# Interface mutations in a minibinder against a PC-esterase domain protein

The target was PC-esterase domain-containing protein 1A-like, from Percomorphaceae.

Target sequence: MDTFVMQSQARQLLHNKFVLVLGGSVQRSMYKDLVLLLQRDKFLTLPQLKSKGEFSFEQDRLVEGGRLGPLTNGTGYREVRQYHSDHHLLRFYFLTRIYSPYMESILEDLREGLKPDVVIVSSCVWDITRYGPECLEQYKENLHKFFSQIKALVGRDCLMLWTLAMPLAKKIKGGFLVPEVSHLAPSLCYDLIEANFYCSQLADAYGLDVLDLHFHFRFSLQHRMPDGVHWDALAHRRISSLLLGHAADAWGVHLHAPPLSSRTSSSGLQRRLWTTPQT

Starting binder sequence: MIEEFIESLEEDLDDVEDILKVMAKINNDEILIELQVELDELVEELEETKKDYEENEEDDEEIQKKLENIFEKLMELYHKLFGIYHRYRR

Predicted complex (target, then binder):
Amino acid sequence: MDTFVMQSQARQLLHNKFVLVLGGSVQRSMYKDLVLLLQRDKFLTLPQLKSKGEFSFEQDRLVEGGRLGPLTNGTGYREVRQYHSDHHLLRFYFLTRIYSPYMESILEDLREGLKPDVVIVSSCVWDITRYGPECLEQYKENLHKFFSQIKALVGRDCLMLWTLAMPLAKKIKGGFLVPEVSHLAPSLCYDLIEANFYCSQLADAYGLDVLDLHFHFRFSLQHRMPDGVHWDALAHRRISSLLLGHAADAWGVHLHAPPLSSRTSSSGLQRRLWTTPQT
Amino acid sequence: MIEEFIESLEEDLDDVEDILKVMAKINNDEILIELQVELDELVEELEETKKDYEENEEDDEEIQKKLENIFEKLMELYHKLFGIYHRYRR
Repeated sequence: MDTFVMQSQARQLLHNKFVLVLGGSVQRSMYKDLVLLLQRDKFLTLPQLKSKGEFSFEQDRLVEGGRLGPLTNGTGYREVRQYHSDHHLLRFYFLTRIYSPYMESILEDLREGLKPDVVIVSSCVWDITRYGPECLEQYKENLHKFFSQIKALVGRDCLMLWTLAMPLAKKIKGGFLVPEVSHLAPSLCYDLIEANFYCSQLADAYGLDVLDLHFHFRFSLQHRMPDGVHWDALAHRRISSLLLGHAADAWGVHLHAPPLSSRTSSSGLQRRLWTTPQT
Repeated sequence: MIEEFIESLEEDLDDVEDILKVMAKINNDEILIELQVELDELVEELEETKKDYEENEEDDEEIQKKLENIFEKLMELYHKLFGIYHRYRR
């Protein structure tokens, strides 16, 4: 399917599901697009994409961190968001590392509370850059710790989805690449690809599903923002569509085709670009 | 326009080269050697097209068509790599 998921499909599919999103700023935008899609047939605006730590986004709630505390670009940054309505529940935790004492606290929150029906998780760029010269070996150890502990915690029916890191530009402009790690920039594209292969193999070995966003977005670079890291609203709606399509397939739910008022070729190999949506 | 397309293709070719390099470290499958040859040919095609553009030997419409053909071949190559990659993960 080469069209976006409709609001009604998203609302029906996620009815009475708890969706947990774990990751960095790209995953925060994934969370935001899902929250928006569940409420309105609209796309994220540029200010909404760029905002972090705000008290509320589209009737969600800042639960912890963000503007409730000091805003920082460091490894101590925290942001927990939740959207709760009568039939939909989404929660987002900002991560700077896949496993840490902080992740242990997140796992404890889940153990003591409602178990998720869907976990969407990614952690890579911070893990392979910000944690010192041993970071790659520690990342491998931390992935094992995370996969084994989250798997033991969630129910057998929980859909666990590891999303591979999206393609980075060669020239990156953004806060995560601070001066202390700027020397890593030349090799980061290669290191990301290598990490994605390792994560994909390991996640599969632990029984997690993998969504290869590197593959899906390689030839859609016009939707990557000038900072070389973040993606526009159309890309995030495409991500939402891939996530929901995967969940529908996993649950045996057929998503209905959009109304016939628009017709596009649906050859997977012939599709090169998405069109900009009408405003 | 054409300059941006060339830069995008160069980035795409570099990404596919990196994927092949990582896969070659994992497996000695002969198919990867064949795909490396295909990639090298696309790199040569792009370099020739860049030269034709820089020397004004062809109009922009012809350059655009050549770039689009390279893009389509690269997409086919990338999908072959993706299919092989999934077979390795099982």

All structures and binding outcomes described here were computed, and none was measured experimentally.

## Helix 1 and helix 3 along the target surface

With D14A/D15N/D18V/K21R, the binder was predicted to bind far less avidly than the starting design, which remained the current lead. In binder helix 1, D14 had formed a salt bridge with target K170, and D15 a salt bridge with target R218 and a hydrogen bond to H214. Binder D18 and K21 had rested against target Y190. The variant could not be placed reliably, so lost charge pairing was only a possible cause.

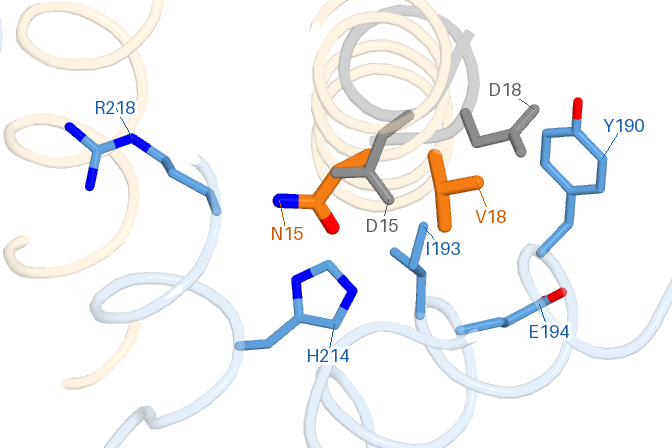
D15N and D18V near target Y190, I193, H214 and R218, with old side chains gray, new ones orange and target residues blue. Each close-up shows one of several predicted models, with close polar atoms joined by dashes; the text goes by what most predictions agree on, which may be fewer bonds.

In the S8E/Q64K/Y85W variant, the modelled interaction was strengthened, and all three mutations were carried forward. In binder helix 3, W85 gave up the tyrosine's hydrogen bond to target S200 but stayed against F197, which its larger ring may have covered better. Binder K64 newly reached target W274, and binder R89 gained a salt bridge with target D204. Position 8 made no lasting contact either way. No mutation could be credited alone.

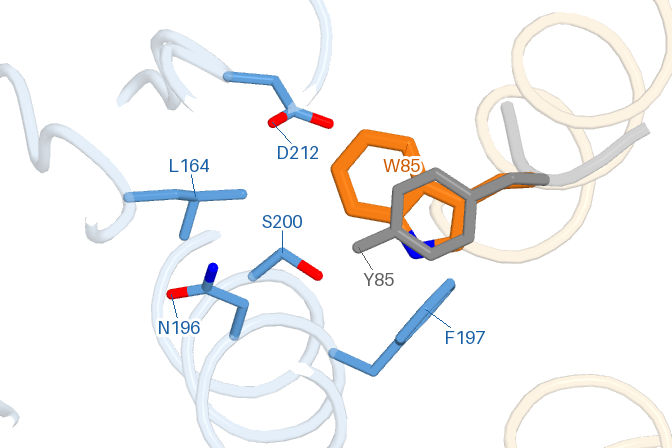
Y85W beside target N196, F197 and S200.

L74I/M75E/Y78W/F82Q was computed to be a probable impairment and was set aside. Binder positions 74, 75 and 78 all still touched target F219. However, binder Q82 lacked the phenylalanine's contact with target D212, binder H79 left target F215, and binder E11 lost its salt bridge to target R218. Poorer packing around the F215 ring may have contributed.

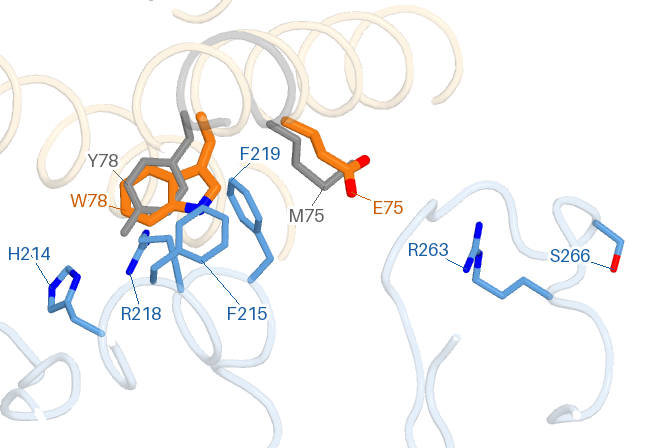
Y78W and M75E with target F215, R218 and F219.

## Helix 1 and the target's arginines

With E11W alone, the binder was expected to bind far less avidly than the current lead. Binder E11 had paired with target R218 and R224, whereas tryptophan lay against target L221 and Q222. The binder shifted, and its I19 lost contact with target F197. A bulky neutral ring was apparently a poor substitute for a carboxylate beside these arginines.

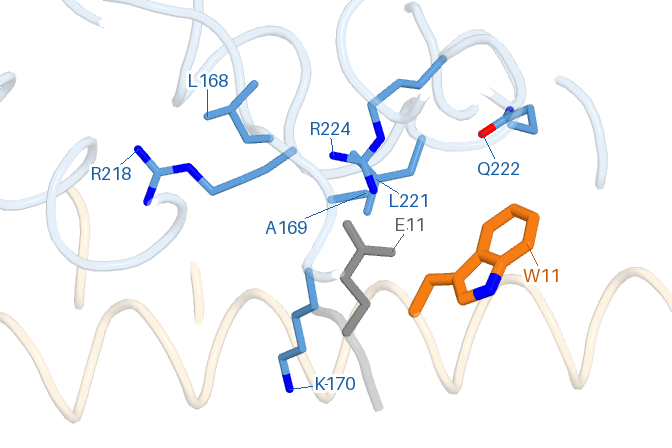
E11W among target R218, L221, Q222 and R224.

In the F5I/D15Y/I19H/F71H variant, the predicted interaction was weakened. Binder Y15 replaced the aspartate's polar links to target H214 and R218 with a hydrogen bond to the target L168 backbone. Binder H19 kept target I193 but lost F197, while binder H71 left target F219 and L269 for W274, which binder I5 also touched. The pose moved, perhaps because of the added bulk at 15 and the more polar side chains facing hydrophobic surfaces.

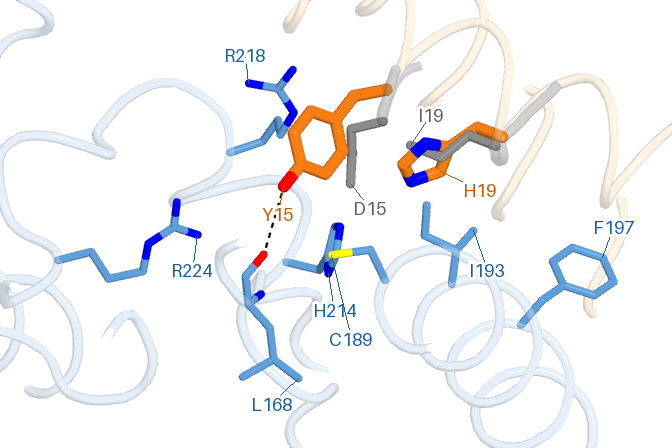
D15Y and I19H with target L168, I193, F197, H214 and R218.

## The aromatic patches around target F197 and F219

V22L/K64L/E72L/R90S was a probable large impairment, with no dependable binding mode predicted. Binder V22 had nestled among target Y190, I193, E194 and F197, where a longer leucine may not have fitted. Binder K64 had touched target W274, while E72 and R90 had offered little or no contact. Crowding at 22 was plausible but not isolated.

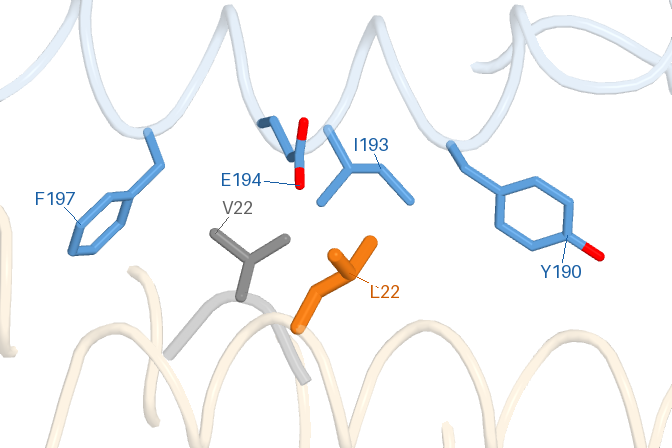
V22L amid target Y190, I193, E194 and F197.

With D12M/E68L/Y78W/F82H, the binder was modelled as binding far less avidly. Binder M12 traded a salt bridge with target R218 for contact with L221, and binder L68 lost the hydrogen bond to target W274. Binder W78 kept the tyrosine's partners, and H82 hydrogen-bonded to target D212. Binder E11 and D15 also lost links to target R218 and H214, respectively, suggesting a cumulative erosion of polar contacts.

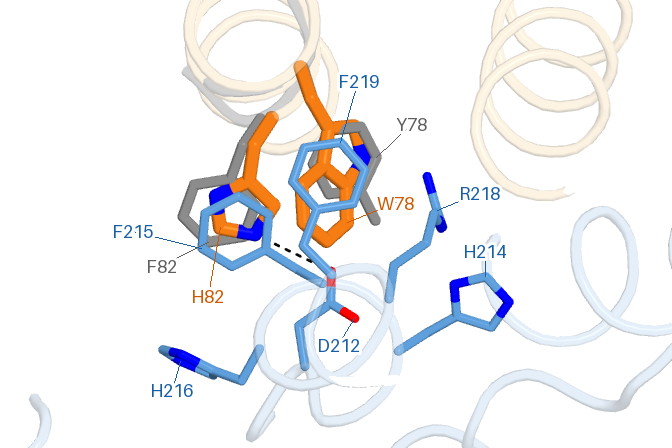
Y78W and F82H with target D212, F215, R218 and F219.

In the D12M/M23Y/K25L/E68S variant, the computed interaction was greatly weakened, and the binder's position became uncertain. The mutations removed the charges that had paired binder D12 with target R218 and binder K25 with target E194. They also enlarged binder residue 23 against target F197 and shortened residue 68, the hydrogen-bond partner of target W274. Any of these could have mattered.

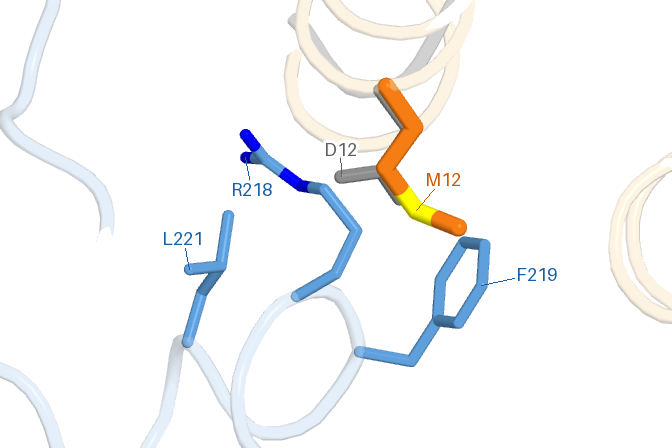
D12M near target R218, F219 and L221, with the variant superimposed on the earlier design's pose.

D18I/V22E/K64Y/R89F was predicted to be a severe impairment and gave no trustworthy complex. V22E put a negative charge at a largely hydrophobic site beside target E194, a likely source of repulsion. R89F removed the salt bridge with target D204. Binder positions 18 and 64 had touched target Y190 and W274, respectively, but their new contacts could not be assessed.

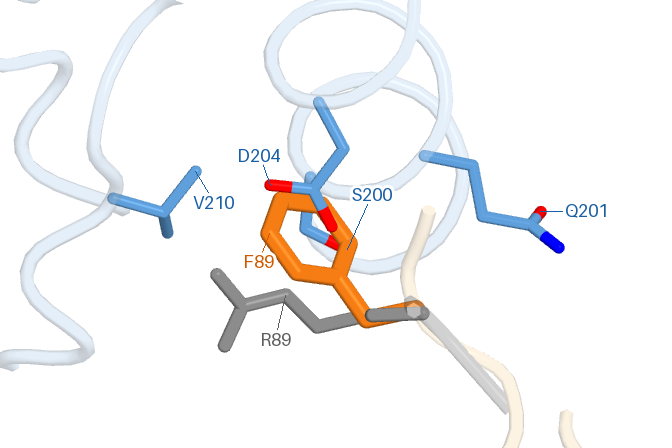
R89F near target S200, Q201, D204 and V210, with the variant overlaid on the earlier design's pose.

With D14S/E72H/R89T/R90F, the binder was expected to bind about as before, and the current lead was retained. Binder S14 and T89 gave up salt bridges with target K170 and D204. In a shifted pose, the terminal binder residue F90 lay against target E194, F197 and Y198, and its backbone hydrogen-bonded to target Q201. The new packing may have offset the lost charge pairs.

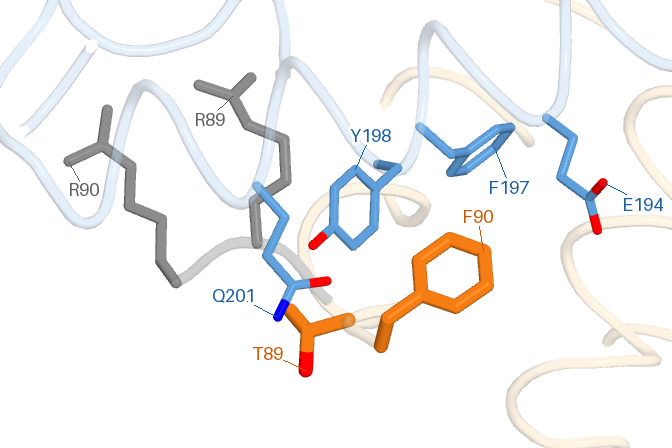
R89T and R90F with target E194, F197, Y198 and Q201, the old binder being overlaid on the new pose.

## The surface from target F219 to W274

In the E11M/F71Y/E72G variant, the predicted interaction was sharply weakened, and no reliable pose emerged. Methionine could not reproduce binder E11's salt bridges, consistent with the result for E11W. However, binder Y71 also added a hydroxyl near target F219 and L269, and glycine may have destabilized binder helix 3.

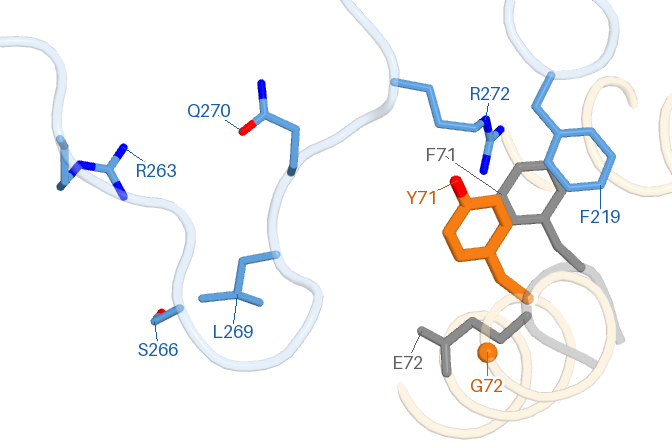
F71Y and E72G with target F219, S266, L269 and R272.

F5I/E8Y/D18N/M75E was computed to be a probable improvement and became the current lead. Binder Y8 lay against target L221 and Q222, where glutamate had made no lasting contact. Binder I5 met target W274 instead of L273, binder N18 touched target I193 as well as Y190, and binder E75 stayed on target F219. The added packing may have helped, although the mutations were not separated. Binder E11 lost its salt bridge to target R218, so that pair appeared dispensable. Both F5I and M75E had appeared in rejected variants, a reminder that a group's outcome need not apply to each member.

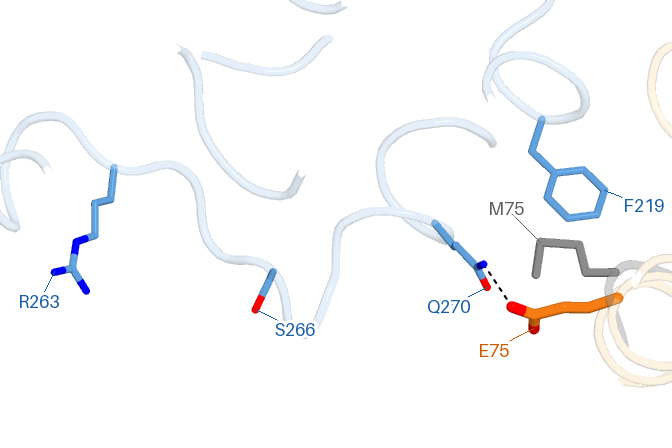
M75E near target F219, R263, S266 and Q270.

With L9M, the binder was predicted to bind more avidly, and this variant became the current lead. Leucine at this helix 1 position had made no persistent contact, and methionine only grazed target W274. The gain belonged to this mutation alone, but so slight a contact did not readily explain it.

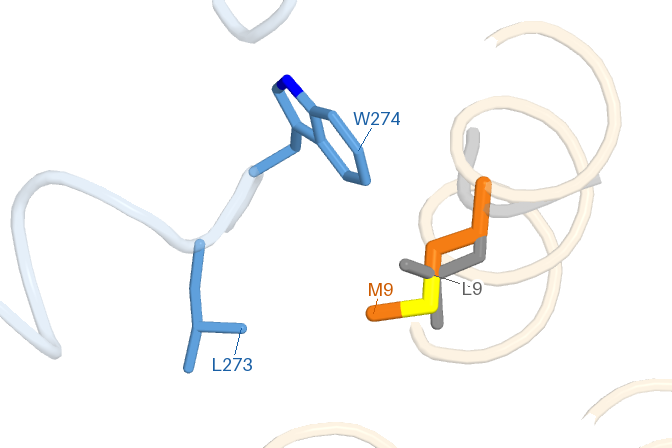
L9M beside target L273 and W274.

## Helix 3 over target D212 and F215

In the E72Q/F82L/R89N variant, the modelled interaction was weakened. Binder L82 kept target F215 but lost D212, and binder Q72 merely brushed target Q270. Binder N89 lost the arginine's contacts with target S200, V210 and D204. These shorter side chains at 82 and 89 apparently cost more than was recovered by renewed salt bridges from binder E11 and D12 to target R218.

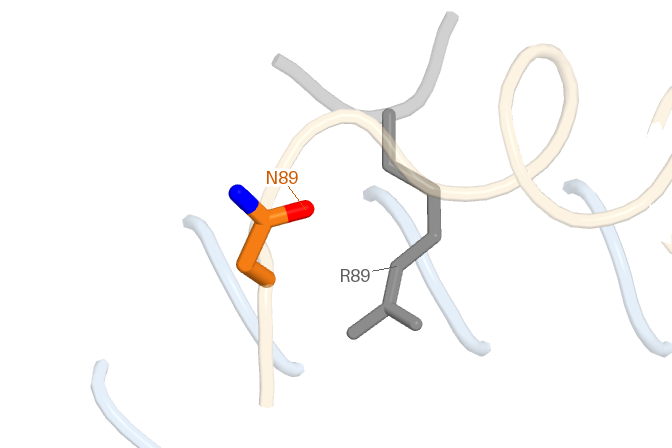
R89N, with the old binder superimposed on the new pose.

E72D/L74F/F82Y was a probable impairment in the predictions. Binder D72 gained a salt bridge with target R272, and binder F74 and Y82 kept their predecessors' partners. Elsewhere, binder V22 and W85 lost target I193, and binder R89 lost its pairing with target D204. The larger side chains may have disturbed how the helices sat.

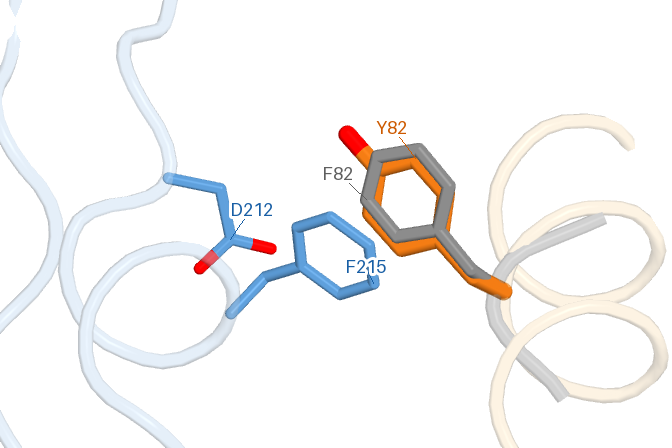
F82Y with target D212 and F215.

## The start of helix 1 and target L221

With Y8H/M9I/E75L, the binder was expected to bind far less avidly. Binder H8 still touched target L221 and Q222, and binder L75 still touched target F219, while binder I9 lost the faint contact with target W274. Binder W85 left target I193, but binder D12 and D15 gained salt bridges with target R218. The contacts did not explain the size of the decline.

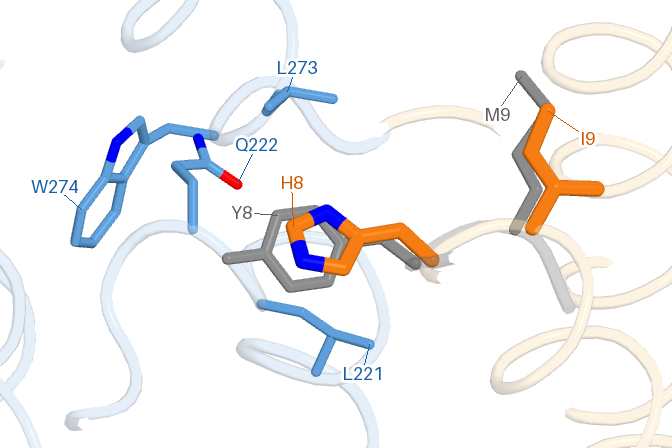
Y8H and M9I with target L221, Q222, L273 and W274.

In the D12W/E75Q/F82R variant, the predicted interaction was roughly preserved, and the mutations were not kept. Binder W12 spread from target F219 onto L221 and L273 and hydrogen-bonded to the target R218 backbone. Binder R82 paired with target D212, and binder Q75 stayed on target F219. These gains may have been balanced by binder D15 leaving target H214 and binder L74 leaving target F219.

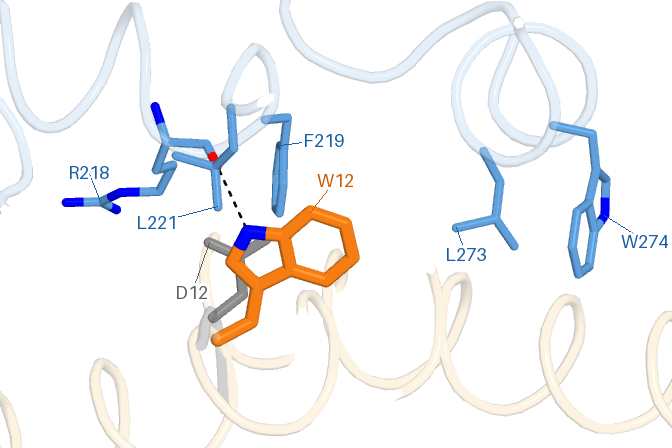
D12W among target R218, F219, L221 and L273.

## The whole interface

The best design was the lead obtained with L9M. It carried F5I/S8Y/L9M/D18N/Q64K/M75E/Y85W relative to the start and was predicted to bind far better, in a confidently modelled complex.

Final binder sequence: MIEEIIEYMEEDLDDVENILKVMAKINNDEILIELQVELDELVEELEETKKDYEENEEDDEEIKKKLENIFEKLEELYHKLFGIWHRYRR

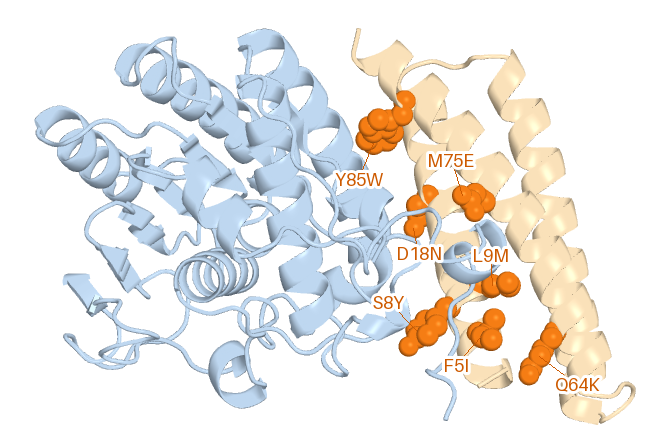
The final complex, with the target pale blue, the binder pale orange and side chains that differ from the start as orange spheres.

On binder helix 1, the predictions favored a mixture of charge pairing and compact hydrophobic packing. The clearest preference was for glutamate at 11, facing target R224. Binder D14, D15 and K25 supplied polar partners for target K170, H214 and E194, respectively, while binder N18, I19 and V22 covered the target Y190 and I193 patch. Near the N terminus, methionine was preferred to leucine at 9, and the favored combination placed binder Y8 on target L221 and Q222 and binder I5 on target W274.

On helix 3, the predictions favored aromatic and aliphatic side chains: binder F71, L74 and Y78 around target F219, binder Y78 and F82 on target F215, and binder W85 on target I193 and F197. Binder R89 added a positive partner for target D204.

The predictions disfavored hydrophobic replacements for binder E11. More tentatively, because these mutations came only in groups, they disfavored replacing D15, enlarging or charging V22, placing aliphatic residues at 18, making F71 more polar, or putting tryptophan at 78. New contacts often brought no predicted benefit when established ones were lost elsewhere.